The surface that the nanobody covered on its target, a TsaA-like domain-containing protein from unclassified Theionarchaea, was made of β-strands and neighbouring loops, with aliphatic side chains lying among acidic and basic ones. All structures and binding outcomes described here were computed, and none came from an assay.

Target sequence: MDMELKSIGKVIEIEGDITKILVDKNYQEELDGVENLDKIMVVYWIANPVNKPFYEEEGLFATRYTGRPNPLGIEVVEIRTVEHNLIIVNGLNAQIDADIIDLRPV

Starting nanobody sequence: QVQLQESGGGLVQAGGSLRLSCAASGTIDDIEFMGWYRQAPGKERELVAGIFADGRTYYADSVKSRFTISRDNAKNTVYLQMNSLKPEDTAVYYCAAYLSGDSPYSYWGQGTQVTVSS

In silico complex, binder last:
């Protein structure tokens, strides 16, 4: 059985340390209560991962290189506001058009 | 599938104006957000202006008061009116559409060059 990931949203803007995530309207009800969180864990797909270099002696899972079987970014970020299905956060290192895979309280 | 066709780029003197158009075709009913992005050589792509299906608009601080985004629903076309252009506005401008559905999708145009000479 193959595993599949679904994108639940996209990064549509980055300005300074502010990132705007547009969550698919199909999941808008699932954002109820998110506005009450100070921080949220964001899981996103890394489109341009960086492979572990040949001279790195540690095994991949003892490193933070993003060139992994599942190149996911996992970051805890501060929520600034939630407007409908738009979540505005500080500190996310994802790029514009990055796929958001999951959102979790901390 | 959505196709996006940008037009209206070109060479203009500083202080001049240009109007970019982005015509959307295909399965466009699910478009939730359309944005104009730009990328100058050696810089990261940035959102310049955007418009949601419900009419909300967004503008980057660097273009506020100079640029206006608008939409013609009958033509499924989004416009970017760029006034008081500056050399630092020089970039390739891309139209993007973000859709809702079983999974979020994004579609991007080919880009149109805007060059502002001093």

Residues are numbered sequentially along each chain, not by an antibody scheme. Each trial began from the best design so far, called the parent.

The first trial changed proline 104 to methionine in the binder's CDR3 loop, where the proline rested against target Ser7, Ile8, Gly9 and Asp24. Predicted engagement of the target intensified greatly, and the variant became the parent. Met104 reached target Lys10 and Leu22 and made a backbone-to-backbone hydrogen bond with Ser7. The gain probably reflected the longer nonpolar side chain, and perhaps the backbone NH that proline lacks.

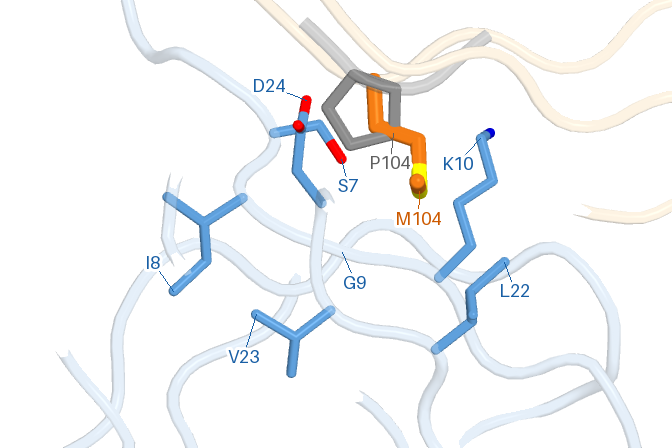
Proline 104 (gray) to methionine (orange), with target residues including Ser7, Lys10, Leu22 and Asp24 in blue. Throughout, dashed lines are the polar contacts of just the one model drawn; the description keeps to bonds found in a majority of the models.

The second trial changed tyrosine 98 to arginine in CDR3. The tyrosine lay on target Lys10, Ile12 and Leu22 and hydrogen-bonded to Asp97. Introducing arginine sharply lowered the predicted affinity, and no reliable pose emerged. A positive charge presumably suited neither the aliphatic patch nor its lysine.

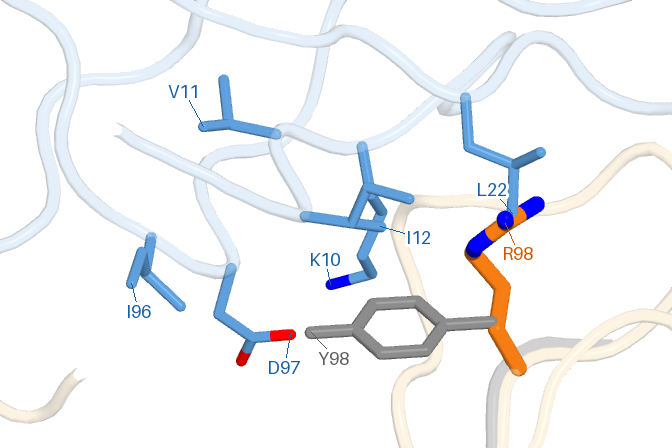
Tyrosine 98 to arginine, overlaid on the parent's pose near target Lys10, Ile12 and Leu22.

The third trial combined glutamate 32 to arginine and phenylalanine 33 to arginine in CDR1 with serine 106 to asparagine in CDR3. Glu32 had touched target Leu22, Asp24, Lys25 and Asn85, Phe33 had covered target Ile12 and Leu22, and Ser106 had hydrogen-bonded to target Asp97. Versus the parent, the variant was predicted to bind far worse. It could not be placed with confidence. Losing the ring over nonpolar residues was a plausible cause, but no change was isolated.

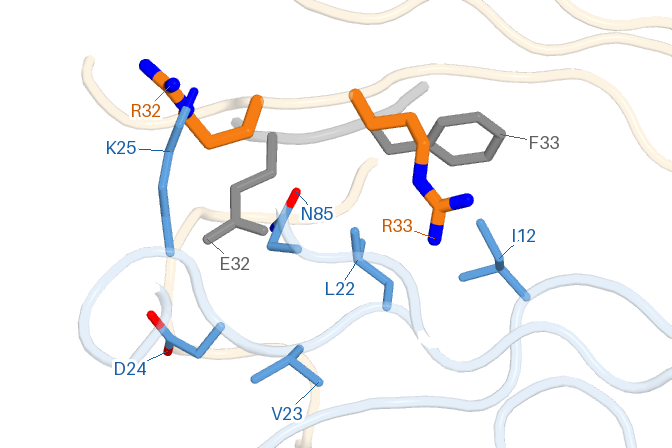
Glutamate 32 and phenylalanine 33 to arginine, overlaid on the parent's pose near target Ile12, Leu22 and Lys25.

The fourth trial changed methionine 104 to glutamine, replacing the side chain that lay along target Gly9, Lys10 and Leu22. The computed affinity trailed the parent's by a wide margin, and the binding geometry was uncertain. Since the two residues are similar in length, the polar amide was the likely difficulty.

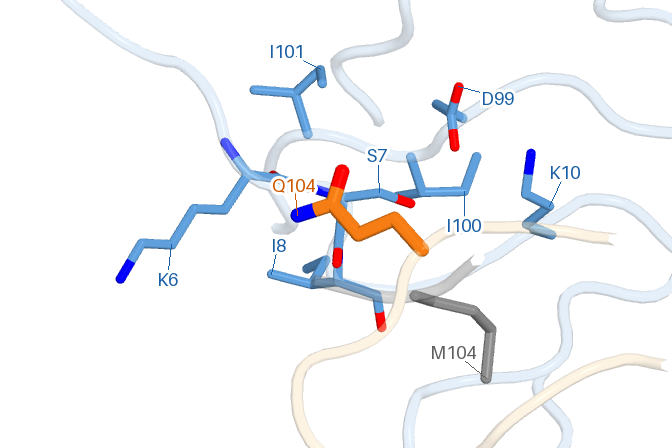
Methionine 104 to glutamine, overlaid on the parent's pose near target Ser7, Ile8 and Lys10.

The fifth trial changed methionine 104 to asparagine at the same site. Modelled engagement waned steeply, leaving no dependable pose. Both shorter and more polar, asparagine probably could not reproduce methionine's packing.

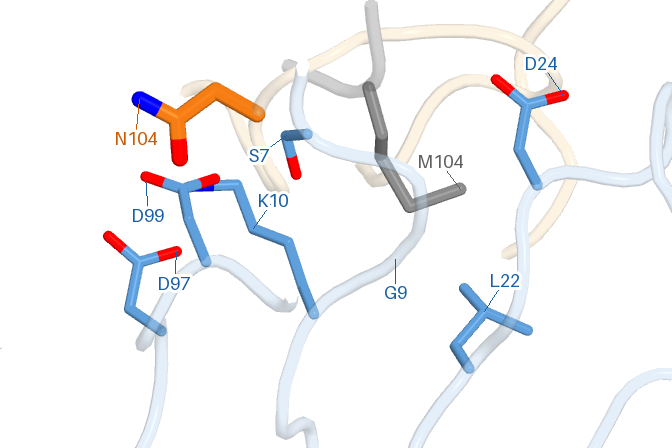
Methionine 104 to asparagine, overlaid on the parent's pose near target Gly9, Lys10 and Leu22.

The sixth trial joined glutamate 32 to aspartate, methionine 104 to threonine and tyrosine 105 to proline. Glu32 and Met104 both contacted target Leu22 and Asp24, whereas Tyr105 only grazed target Lys10. Introducing the three greatly lowered the expected affinity, and no convincing complex was found. Shorter side chains or a constrained CDR3 backbone might have been responsible, but their effects could not be separated.

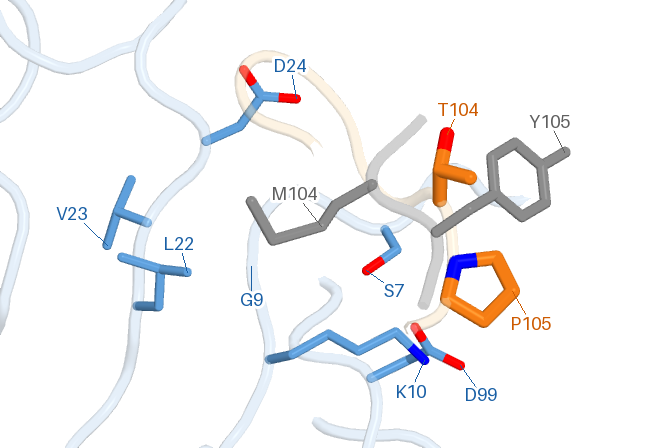
Methionine 104 to threonine and tyrosine 105 to proline, overlaid on the parent's pose near target Ser7, Lys10 and Leu22.

The seventh trial changed glutamate 32 to glutamine. The glutamate hydrogen-bonded to target Asn85 and the Lys25 backbone, close to the like charge of Asp24. Versus the parent, the variant was predicted to bind better, and it was carried forward. Gln32 kept those bonds, while binder Ser100 gained hydrogen bonds to target Asp24 and Asn26, and binder Gly101 lost its bond to Asn26. The neutral amide probably relieved repulsion without sacrificing reach.

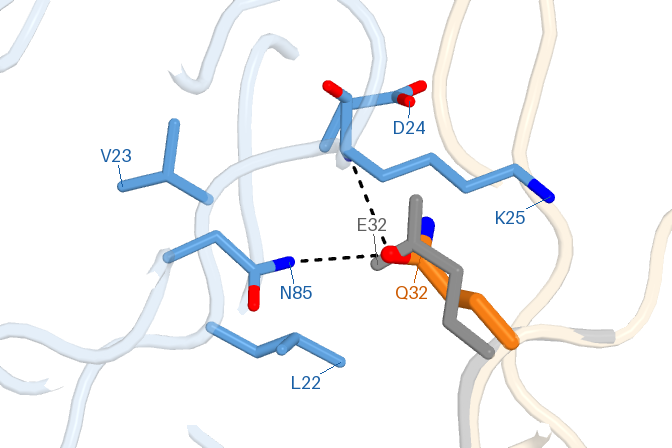
Glutamate 32 to glutamine, with target Asp24, Lys25 and Asn85.

The eighth trial changed serine 103 to isoleucine in CDR3. The serine touched target Lys6 and hydrogen-bonded to the Ser7 backbone. The predicted affinity conferred by isoleucine fell far short of the parent's. Ile103 still met Lys6, but the hydrogen bond was gone, suggesting that the hydroxyl had helped to anchor the loop.

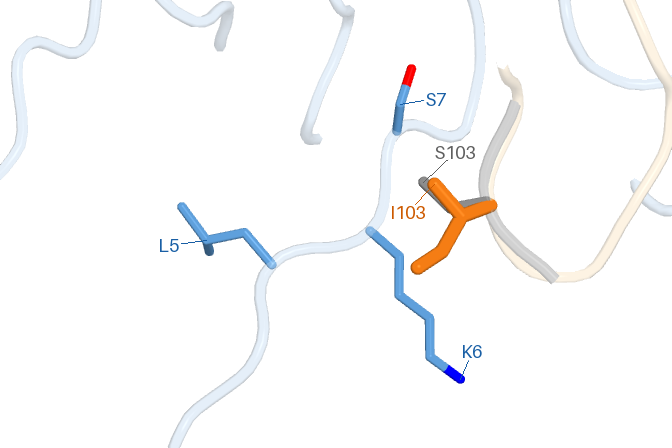
Serine 103 to isoleucine, with target Leu5, Lys6 and Ser7.

The ninth trial changed alanine 53 to serine, at a CDR2 position with no consistent target contact. Computed engagement persisted essentially unchanged, and the parent was retained. Ser53 merely brushed target Lys25, apparently too lightly to matter.

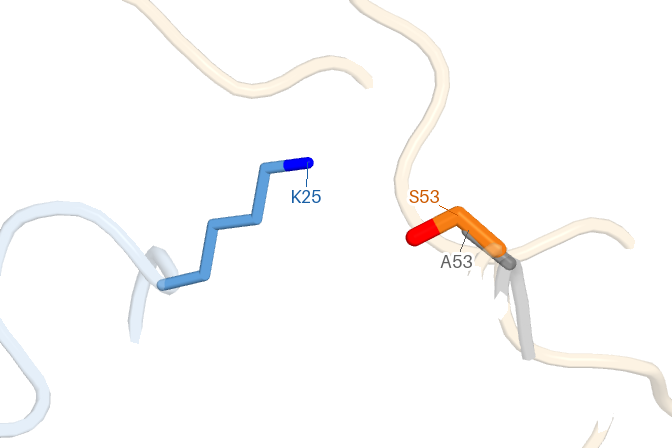
Alanine 53 to serine, with target Lys25.

The tenth trial changed tyrosine 105 to lysine, where the ring had skimmed target Lys10. Introducing lysine kept the predicted affinity about level, and the change was not adopted. Lys105 made equally little contact, which probably explained why its charge was tolerated.

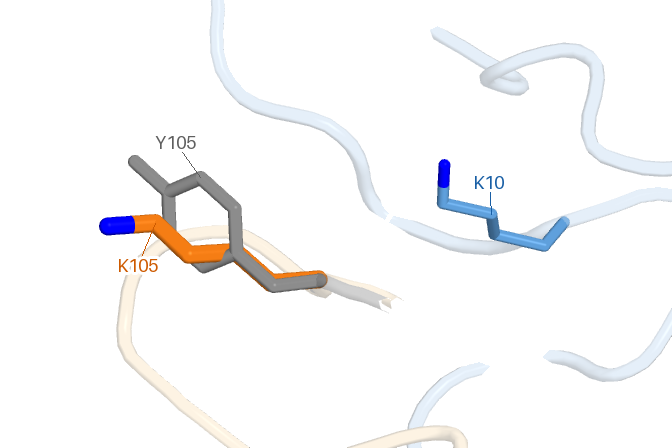
Tyrosine 105 to lysine, with target Lys10.

The eleventh trial changed leucine 99 to lysine in CDR3, where the leucine scarcely reached target Asp24. Versus the parent, the variant was modelled to bind far worse. Lys99 found no steady partner, and contacts lapsed elsewhere, including those of binder Gln32 with target Asn85 and binder Asp102 with target Lys6. Its own contacts did not explain the loss, though leucine may have supported the loop's shape.

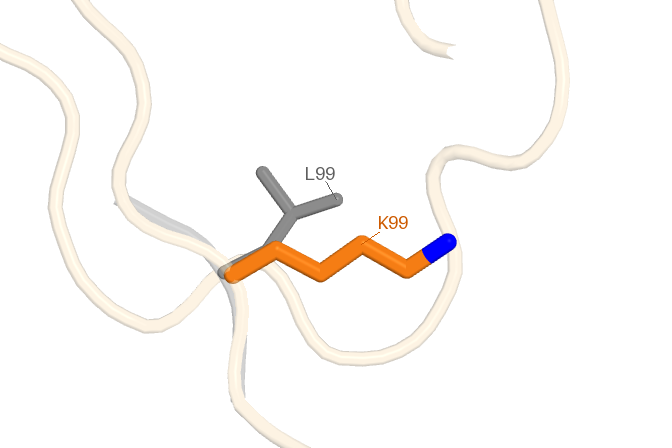
Leucine 99 to lysine, with no target residue near enough to be drawn.

The twelfth trial changed glycine 101 to aspartate in CDR3. The glycine backbone hydrogen-bonded to target Asp24. The expected affinity lagged far behind the parent's, and the variant had no well-defined pose. A carboxylate may have repelled Asp24, or the loop may have needed glycine's small size and flexibility.

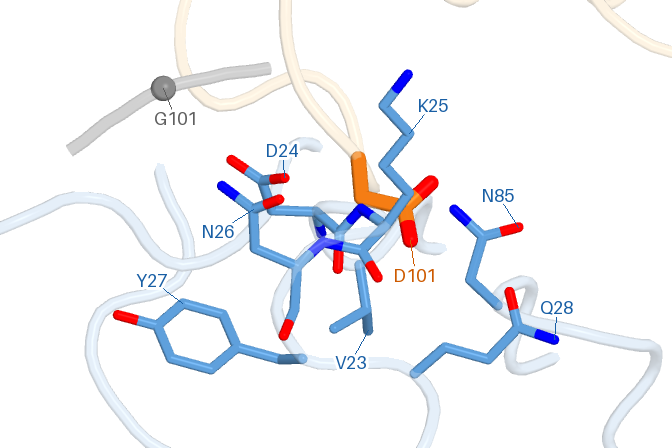
Glycine 101 to aspartate, overlaid on the parent's pose near target Asp24, Lys25 and Asn26.

The thirteenth trial changed tyrosine 98 to tryptophan, enlarging the ring that covered target Lys10, Ile12 and Leu22. Predicted engagement waned severely, and no trustworthy placement was obtained. Aromatic character alone seemed insufficient, and the indole was probably too bulky.

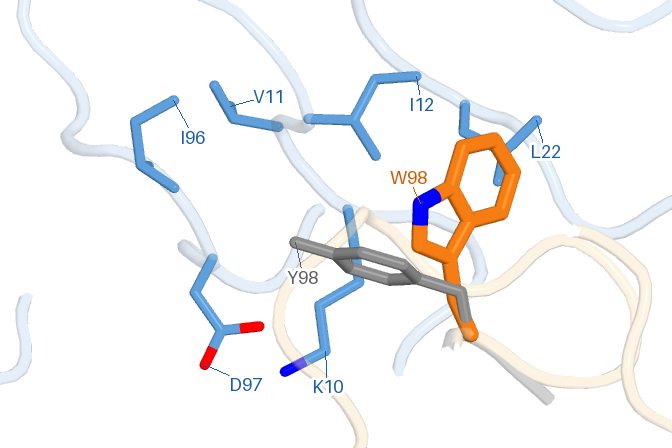
Tyrosine 98 to tryptophan, overlaid on the parent's pose near target Lys10, Ile12 and Leu22.

The fourteenth trial combined alanine 53 to serine, tyrosine 58 to leucine and tyrosine 98 to phenylalanine. Ala53 had no regular partner, Tyr58 in CDR2 lay against and hydrogen-bonded to target Glu13, and Tyr98 sat on the patch around target Ile12. Introducing the three raised the predicted affinity, and the variant became the parent. Phe98 stayed on target Lys10 and Ile12, Ser53 and Leu58 made only glancing contacts, and the backbone of binder Asp61 gained a hydrogen bond to target Glu15. Ser53 alone had been neutral, which pointed to the other changes or to the combination, without singling one out.

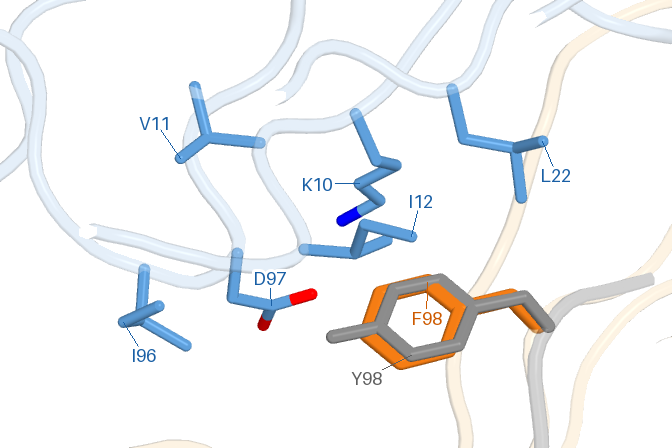
Tyrosine 98 to phenylalanine, with target Lys10, Ile12 and Leu22.

The fifteenth trial changed serine 106 to proline, replacing a hydrogen-bond partner of target Asp97. Versus the parent, the variant was predicted to bind far worse. The pose shifted, the Pro106 backbone bonded to target Asn93, and binder Asp102 lost its salt bridge with target Lys6. Removing the hydroxyl and stiffening the backbone probably unseated CDR3.

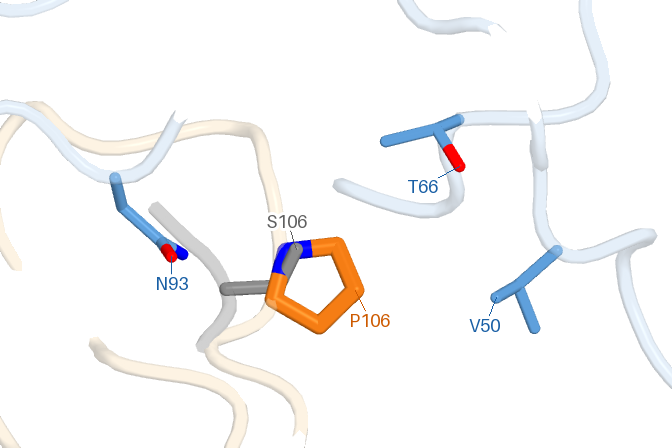
Serine 106 to proline, with the parent overlaid on the new pose near target Val50, Thr66 and Asn93.

The sixteenth trial changed arginine 56 to threonine in CDR2, where the arginine leaned on and hydrogen-bonded to target His84. The computed affinity roughly equalled that of the parent, which was kept. Thr56 had no lasting contact, so the link to His84 was either dispensable or offset by adjustments, such as binder Phe52 settling on target Leu22.

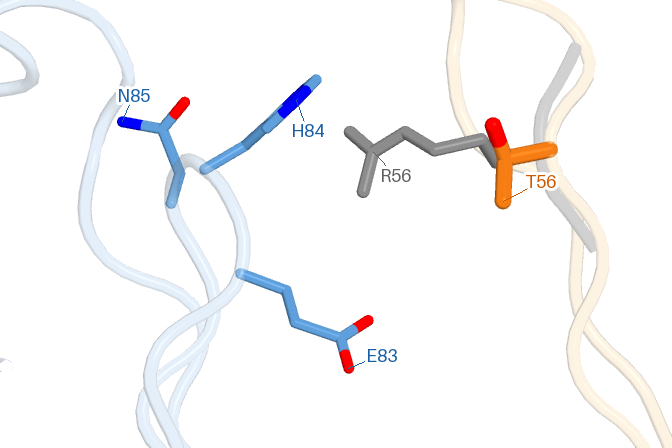
Arginine 56 to threonine, with target Glu83, His84 and Asn85.

The best design was that of the fourteenth trial, which differed from the start by Gln32, Ser53, Leu58, Phe98 and Met104. It was predicted to bind far better than the starting nanobody, through a confidently modelled interface.

Final sequence: QVQLQESGGGLVQAGGSLRLSCAASGTIDDIQFMGWYRQAPGKERELVAGIFSDGRTLYADSVKSRFTISRDNAKNTVYLQMNSLKPEDTAVYYCAAFLSGDSMYSYWGQGTQVTVSS

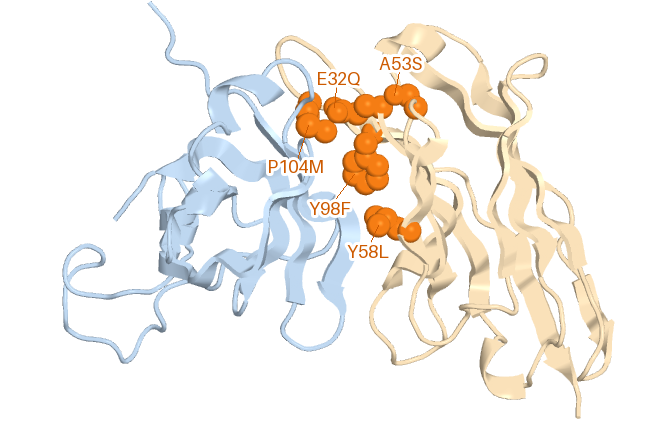
The final complex, with the target pale blue, the binder pale orange and the side chains that differ from the start as orange spheres.

The predictions favoured a binder that covered target Lys10, Ile12 and Leu22 with well-fitted nonpolar groups: methionine at 104 and a single six-membered ring at 98, alongside Phe33. Around this core they favoured a neutral amide at 32 and glycine at 101 near target Asp24, and serines at 103 and 106 for hydrogen bonds to target Ser7 and Asp97. Binder Asp102 paired with target Lys6, and framework Tyr37 and Trp108 lay against target Ile96, although these were never varied. Binder positions 53, 56 and 105 tolerated the single changes tried. The predictions argued against polar amides at 104, arginine or tryptophan at 98, lysine at 99, acidic side chains beside target Asp24, isoleucine at 103 and proline at 106.